# Design review: a nanobody against a HEPN domain protein

The starting design is a 125-residue nanobody that sits across a largely helical face of a HEPN domain-containing protein from Oscillatoriophycideae. Every structure and binding outcome here comes from computation, and none from experiment.

Target sequence: MTFNWEDYLTLATELFGESSTSSIQEARFRSAISRAYYAAFNQARIFLESRDKVIIPSVNVHKYVISQFQTSLDNRRHKIGNCLLVLRVYRNQADYDPDIIIKNETCQEALVLARRIILSLDNL

Starting nanobody: QVQLVESGGGLVQAGGSLRLSCAASGRLFKYFAMGWFRQAPGKEREFVAAIEADPGNTYYADSVKGRFTISRDNAKNTVYLQMNSLKPEDTAVYYCAAKPDIDDFLEEERAYFYWGQGTQVTVSS

Predicted structure:
Amino acid sequence: MTFNWEDYLTLATELFGESSTSSIQEARFRSAISRAYYAAFNQARIFLESRDKVIIPSVNVHKYVISQFQTSLDNRRHKIGNCLLVLRVYRNQADYDPDIIIKNETCQEALVLARRIILSLDNL
Amino acid sequence: QVQLVESGGGLVQAGGSLRLSCAASGRLFKYFAMGWFRQAPGKEREFVAAIEADPGNTYYADSVKGRFTISRDNAKNTVYLQMNSLKPEDTAVYYCAAKPDIDDFLEEERAYFYWGQGTQVTVSS
């Protein structure tokens, strides 16, 4: 049985939905953003491996996957790559920047963006 | 994560011209599709124009085609709406908006993540 990476987006949605009553509300938002990114990223990685038959290198994996989409001549793939880059910026803020304020709206935007990326991958 | 501020609104005679500006904050501006919407008193907000991030294709509501031009300057983090041959029915509050540049919902206001507070345009007869 193979892990379904979309379950990370399901988890992110649950973390977002419970945050209004949590004493660690921002930590839940930050975690949700991070899981949303990894859901979209891993779906993009699987797309490259299964559809394009690309061998993913063992280092700089995030940069490699994003660049494969960003540098494509297919406009739909180009846009997916740019949006993965945007979502990765949100993840880096959530995971590493203690001084930025992560609001409810920021978390919701990341979840919507991840869902749109996955939907766009499915429609290629 | 993107803040949008419109400017350039005002009072203008019918047949005249006006240029709206929308200044955006943040280094991610170049990855966002940008739109202009407007809301006349007592009416629902409606789509006016949009521009993709890359490639920079443009889209217009039928009521403004040939009269309005949307453009962007990624170096200045700014989107513009050049409005020519203005009519009294163009009178509205004009809103700048931003969305991820990933799908074809450029005319759908629900697809936009960020909104400015609007700038008033009044076209007198």
């Amino acid at each position: 049985m193979t892990f379904n990476w979309e379950d990370y987006l399901t988890l992110a949605t649950e973390l977002f939905g419970e945050s209004s009553t949590s004493s660690i509300q921002e930590a839940r938002f930050r975690s949700a953003i991070s899981r949303a990114y990894y859901a979209a990223f891993n779906q993009a990685r699987i797309f490259l491996e299964s559809r394009d038959k690309v061998i993913i290198p063992s280092v700089n994996v995030h940069k490699y996957v994003i660049s494969q989409f960003q540098t494509s001549l297919d406009n739909r793939r180009h846009k997916i790559g740019n949006c993965l880059l945007v979502l990765r910026v949100y993840r880096n803020q959530a995971d590493y920047d203690p001084d930025i304020i992560i609001k409810n709206e920021t978390c919701q935007e990341a979840l919507v963006l991840a869902r749109r990326i996955i939907l766009s991958l499915d429609n290629l | 994560q993107v803040q949008l501020v419109e400017s350039g609104g005002g009072l203008v005679q019918a047949g005249g011209s006006l240029r709206l500006s929308c200044a955006a904050s943040g280094r991610l501006f170049k990855y966002f599709a940008m739109g202009w919407f407007r809301q006349a008193p007592g009416k629902e907000r409606e789509f006016v124009a949009a521009i993709e991030a890359d490639p920079g294709n443009t889209y217009y509501a039928d009521s403004v085609k040939g009269r309005f031009t949307i453009s962007r300057d990624n170096a200045k983090n700014t989107v513009y709406l050049q409005m020519n041959s203005l009519k009294p029915e163009d009178t509205a509050v004009y809103y700048c908006a931003a969305k991820p540049d990933i799908d074809d919902f450029l005319e759908e206001e629900r697809a936009y993540f960020y909104w400015g507070q609007g700038t008033q345009v009044t076209v007198s007869s």

Residues are numbered sequentially along each chain, without an antibody numbering scheme.

In CDR1, L28, Y31 and F32 gather around target V86. In CDR2, E52 forms a salt bridge with target K79, D54 hydrogen-bonds to target H78, and P55 rests on target N75.

In CDR3, P100 touches target L113, and I102 lies among target I80, C83, R116, I117 and S120. D101 and D103 pair with target K79 and R116 respectively, while F113 and Y114 flank target E109. Framework residue Q1 reaches target Y90, Q93 and T106.

Each variant is built on and compared with the working design, meaning the best one so far.

## Y31E

The Y31E variant is predicted to bind far less tightly than the working design. The binder's tyrosine lies against target N82, L85 and V86, and with glutamate there the complex cannot be modelled reliably. Exchanging a broad ring for a charge beside nonpolar side chains probably removes good packing and makes the site costly to shield from water.

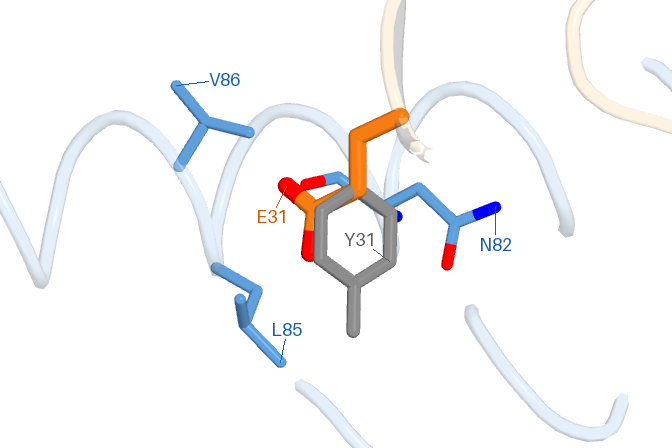
Y31E laid onto the earlier pose near target N82, L85 and V86, with the old side chain gray, the new one orange and target residues blue. In every panel, a dashed line is a polar contact in that particular model; a bond that most other predictions lack is treated as absent in the text.

## Y31R

For Y31R, the computed result is a large loss of binding. Arginine also leaves the binder without a dependable placement over target N82, L85 and V86. Since both charges fare badly, the patch seems to favor an uncharged partner. Y31 stays.

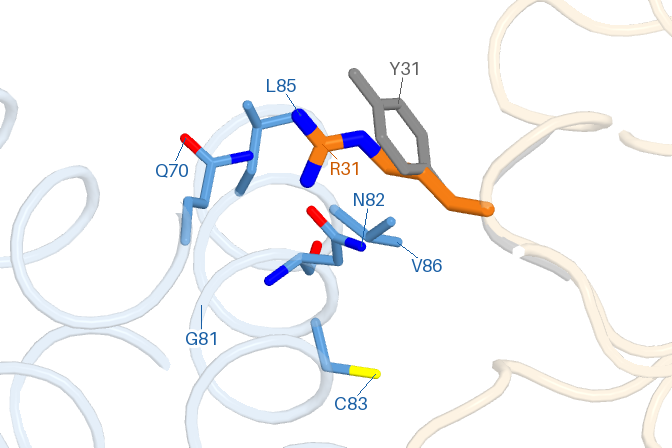
Y31R laid onto the earlier pose, with target Q70, N82, L85 and V86.

## P55R, I102L and D103S

If the binder takes on P55R, I102L and D103S, its engagement with the target will likely be enhanced. In CDR2, proline only leans on target N75, whereas arginine hydrogen-bonds to it and lies against target H78. In CDR3, L102 keeps isoleucine's contacts with target I80, C83, R116 and I117, and trades target S120 for K79.

S103 gives up the salt bridge to target R116 and finds no lasting partner, while binder Q1 leaves target T106. The new hydrogen bond and rearranged packing may outweigh these losses, but no single replacement can be credited. All three enter the working design.

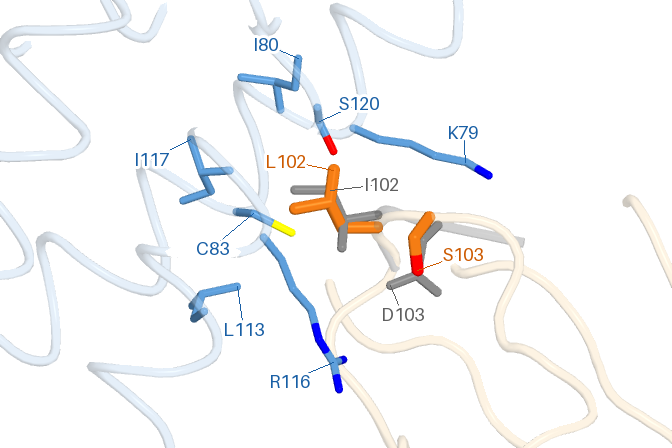
I102L and D103S, with target K79, I80, C83, R116, I117 and S120.

## K99T, L102Q and Y114H

With K99T, L102Q and Y114H together, predicted binding deteriorates. In CDR3, threonine removes a positive charge near target R116 and only grazes that residue. Q102 keeps target C83 and R116 and hydrogen-bonds to target S120, but loses target K79, I80 and I117. H114 holds target E109 but drops tyrosine's hydrogen bond to target Y90.

Reduced nonpolar packing at binder position 102 is a plausible cause, though the effects cannot be separated here. The set is not kept.

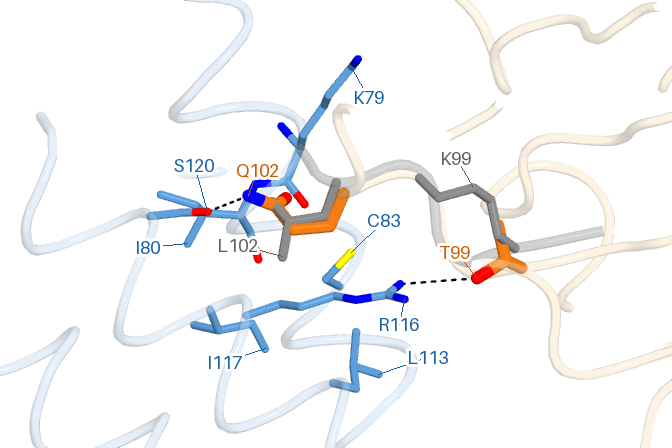
L102Q and K99T, with target K79, I80, C83, L113, R116 and I117.

## L102R

The L102R variant is expected to lose much of its affinity. Leucine fits among target I80, C83 and I117, bordered by target K79 and R116, while arginine yields no trustworthy model of the complex. A long cation probably suits neither the nonpolar floor nor the positive rim of this site. L102 stays.

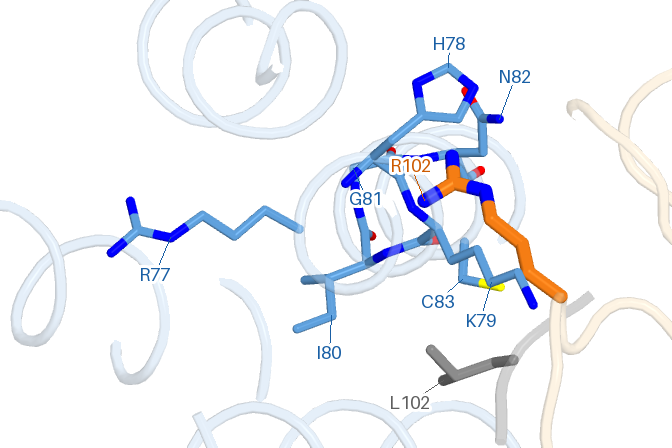
L102R laid onto the earlier pose, with target H78, K79, I80 and C83.

## D54N

The D54N variant should, by prediction, bind far less tightly than the working design. Asparagine keeps the CDR2 hydrogen bond to target H78 and also rests against it, while binder R55 shifts its packing from target H78 to N75. These contacts do not explain the loss. Aspartate's charge may matter near target H78 and K79, and D54 is retained.

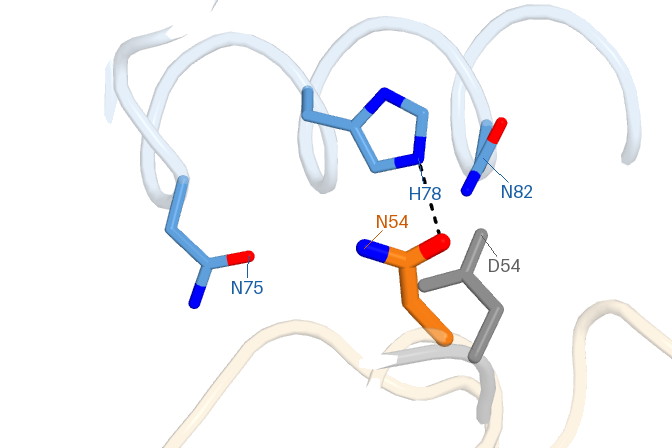
D54N, with target N75, H78 and N82.

## D101S

For D101S, the computed result is a large drop in binding. The CDR3 aspartate both lies against target K79 and forms a salt bridge with it. Serine is shorter and neutral, and the variant has no reliable bound arrangement. The charge pair probably helps anchor the loop, so D101 stays.

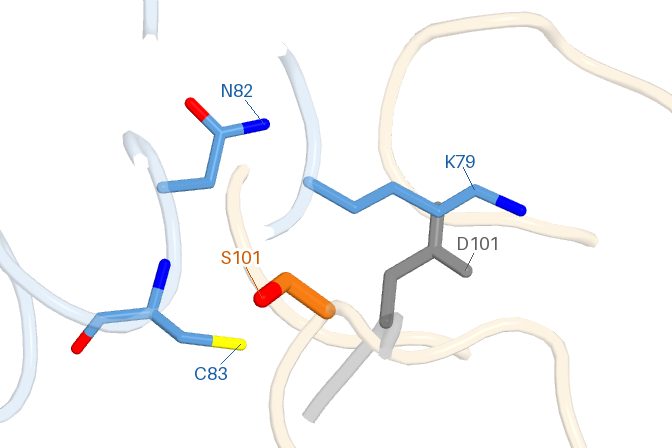
D101S, with target K79, N82 and C83.

## P100V, D101E and F113L

If the binder takes on P100V, D101E and F113L, its engagement will likely be severely impaired. V100 adds target C83 and V86 to proline's contact with target L113. E101 preserves the salt bridge to target K79, which binder D104 now joins. Leucine at binder position 113 keeps target E109 but loses V112, and binder L28 slips off target V86.

Added contacts do not guarantee a better fit. Losing proline's rigidity, lengthening the acid or removing the aromatic ring could each contribute. None is carried forward.

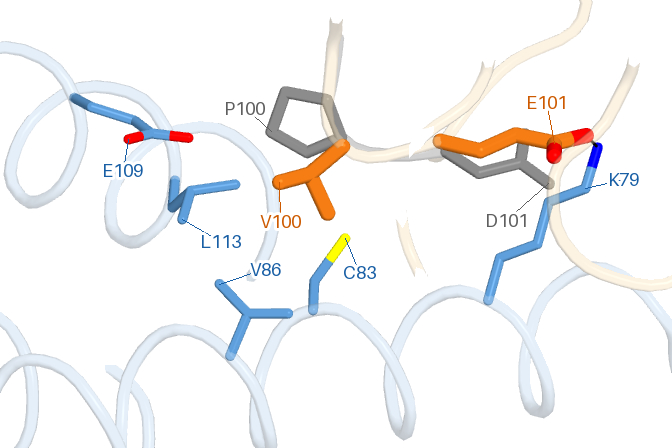
P100V and D101E, with target K79, C83, V86, E109 and L113.

## L28Y

The takeaway for L28Y is that modelled binding deteriorates sharply. The CDR1 leucine spans target V86 and V89, whereas tyrosine reaches only V89. The larger, flat side chain apparently fits the two valines less well, and L28 stays.

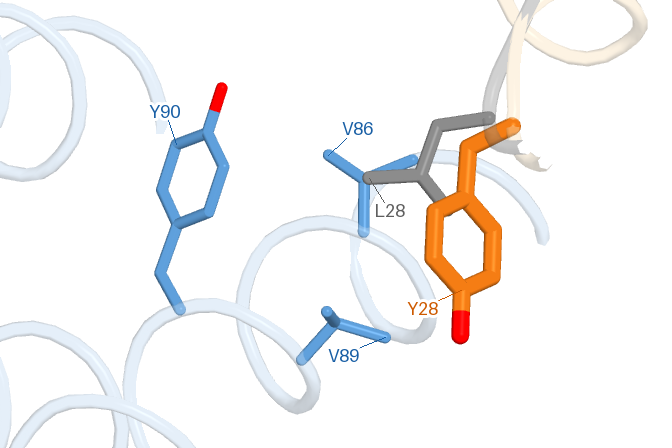
L28Y, with target V86, V89 and Y90.

## R55H

The R55H variant is expected to lose affinity. Arginine hydrogen-bonds to target N75 and lies along target H78, while histidine makes no persistent contact. The shorter side chain probably lacks the reach for this edge of the site. R55 stays.

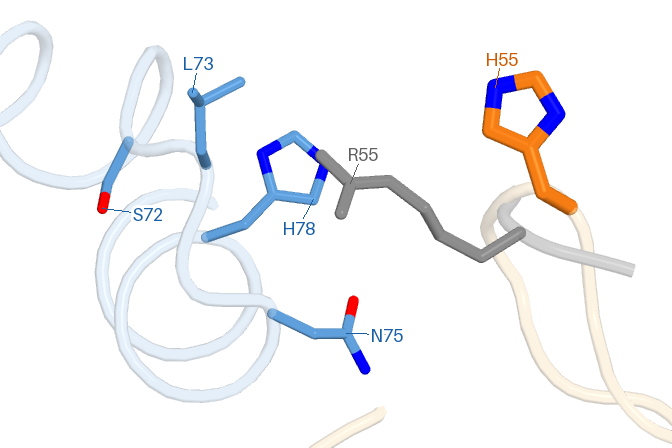
R55H, with target S72, L73, N75 and H78.

## L28N

The L28N variant is predicted to bind far less tightly than the working design. Asparagine is near leucine in size but offers target V86 and V89 a polar amide, and no convincing complex emerges. Together with L28Y, this suggests that both shape and nonpolar character matter. L28 is retained.

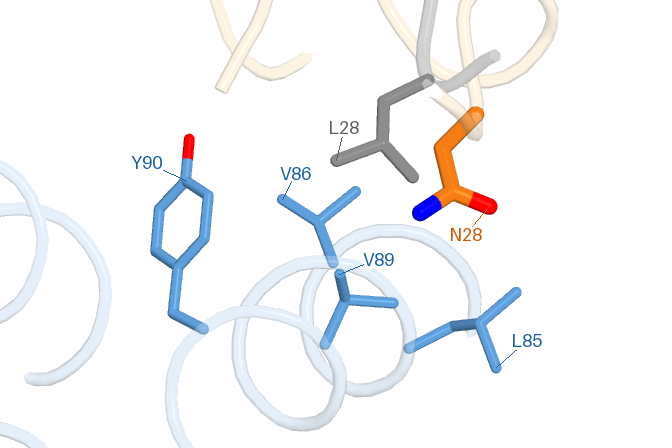
L28N, with target L85, V86, V89 and Y90.

## L28I, Y31N and F113L

For L28I, Y31N and F113L combined, the computed result is a large loss. The replacements alter the branching against target V86 and V89, put a small amide over target N82, L85 and V86, and remove the ring against target E109 and V112.

The model is too uncertain to show new contacts. Y31N is a reasonable suspect given the earlier losses at that position, but it is not isolated. The working design is unchanged.

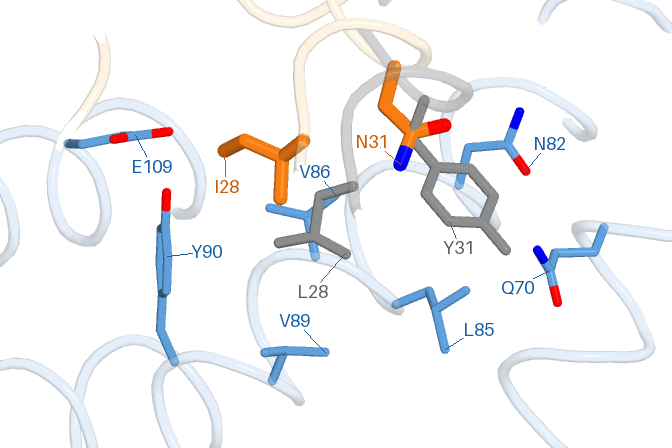
Y31N and L28I, with target N82, L85, V86, V89 and Y90.

## Y31M

If the binder takes on Y31M, its engagement will likely be impaired. Methionine keeps target N82 and V86 but loses L85. The predicted cost is smaller than for glutamate or arginine, which suggests that a nonpolar chain does part of the job and tyrosine's breadth covers the patch better. Y31 stays.

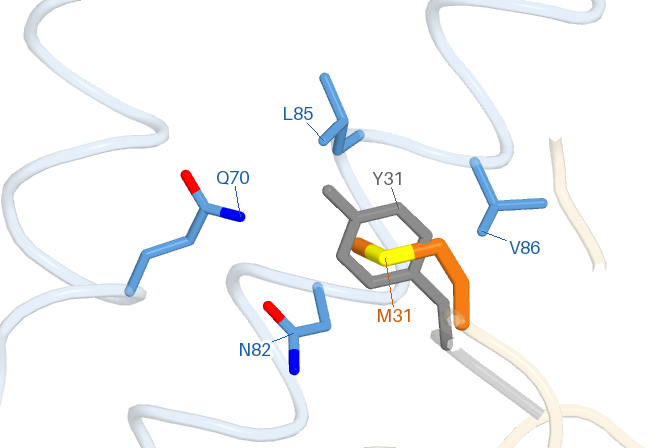
Y31M, with target Q70, N82, L85 and V86.

## K99Q

The takeaway for K99Q is that predicted binding improves. The CDR3 lysine holds a positive charge close to target R116, whereas neutral glutamine just brushes it. Binder Y114 loses its hydrogen bond to target Y90, so relief of repulsion is the likeliest source of the gain. K99T also removed this charge, but its companion replacements may have hidden any benefit. Q99 joins the working design.

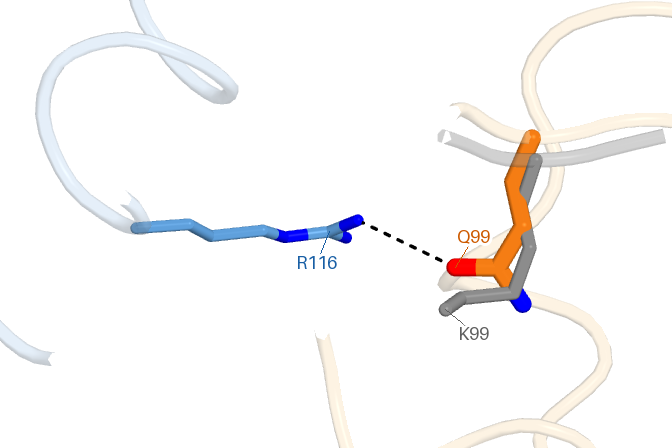
K99Q, with target R116.

## L28Y with Q99 in place

On this background, the L28Y variant is expected to lose affinity, though less steeply than before. Tyrosine again keeps target V89 and misses V86. Elsewhere, binder S103 hydrogen-bonds to target K79, binder F113 reaches target L113, and binder Y114 switches its hydrogen bond from target E109 to Y90. These shifts apparently do not make up for the poorer CDR1 fit, and L28 stays.

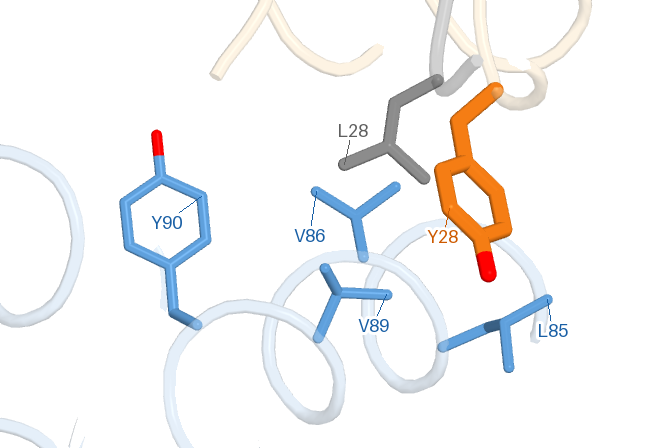
L28Y, with target L85, V86, V89 and Y90.

## D101S with Q99 in place

The D101S variant should, by prediction, bind far less tightly than the working design. Serine only skims target K79 and C83, so the salt bridge is gone, and binder Q1 loses its hydrogen bond to target Q93. A large loss on both backgrounds supports an anchoring role for D101, which is kept.

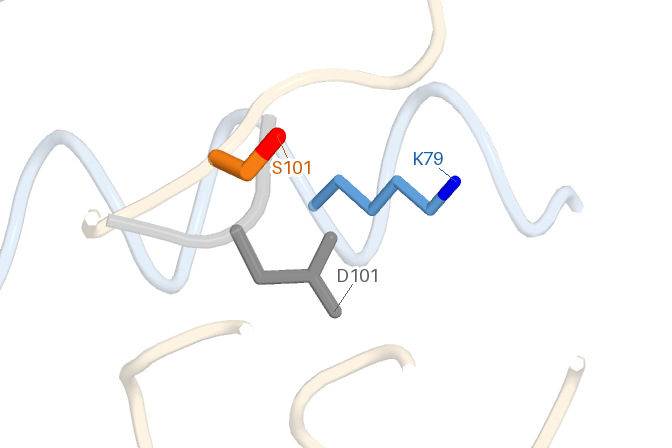
D101S, with target K79.

## Y114H

For Y114H alone, the computed result is a gain in binding. In the working design, the CDR3 tyrosine touches and hydrogen-bonds to target E109. Histidine does the same and restores the bond to target Y90, perhaps because its compact ring places polar atoms well between the two.

Binder S103 gains a hydrogen bond to target K79, and binder D104 engages target R116 through a backbone hydrogen bond and a salt bridge. Binder R55 loses its packing with target H78. The gain may therefore be spread across CDR3. The earlier loss with Y114H may reflect its companion replacements or the different background. H114 is carried forward.

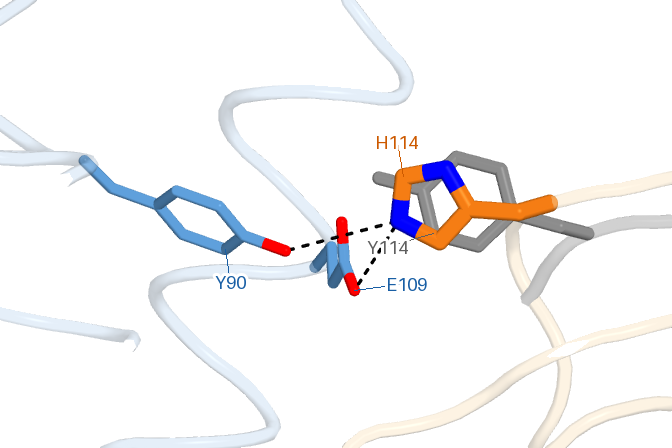
Y114H, with target Y90 and E109.

## The resulting design

The best design overall carries P55R, K99Q, I102L, D103S and Y114H. It is predicted to bind far better than the starting design, and its interface is modelled with confidence. In this model, binder Q99 hydrogen-bonds to target R116.

Final nanobody: QVQLVESGGGLVQAGGSLRLSCAASGRLFKYFAMGWFRQAPGKEREFVAAIEADRGNTYYADSVKGRFTISRDNAKNTVYLQMNSLKPEDTAVYYCAAQPDLSDFLEEERAYFHWGQGTQVTVSS

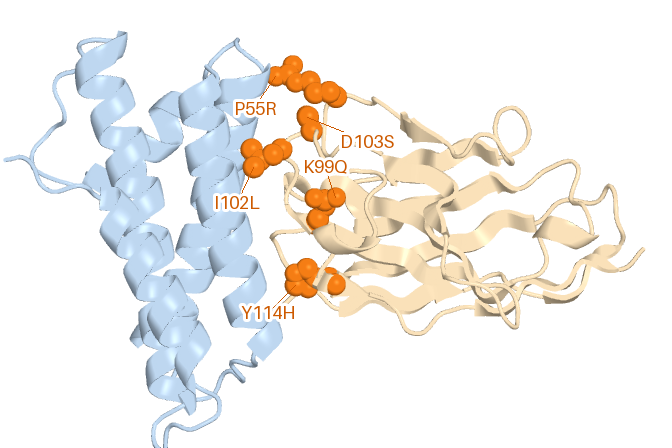
The final complex, with the target pale blue, the binder pale orange and side chains that differ from the start as orange spheres.

## What this target wants

The predictions favor close nonpolar packing in two places. Over target L85, V86 and V89, they prefer leucine at binder position 28 and tyrosine at 31, with the unvaried F32 alongside. Among target I80, C83 and I117, they favor an aliphatic residue such as leucine at binder position 102.

Around these patches, they favor aspartate at binder position 101 against target K79 and at 54 against target H78. They also prefer a long hydrogen-bond donor such as arginine at 55 for target N75, neutral glutamine at 99 beside target R116, and histidine at 114 between target Y90 and E109. Binder P100 and F113 were replaced only in losing combinations, so the case for keeping them is less direct.

The changes to avoid, on these predictions, are a charge at binder position 31, a positive charge at 99 or 102, a bulky or polar residue at 28, and neutralizing D54 or D101.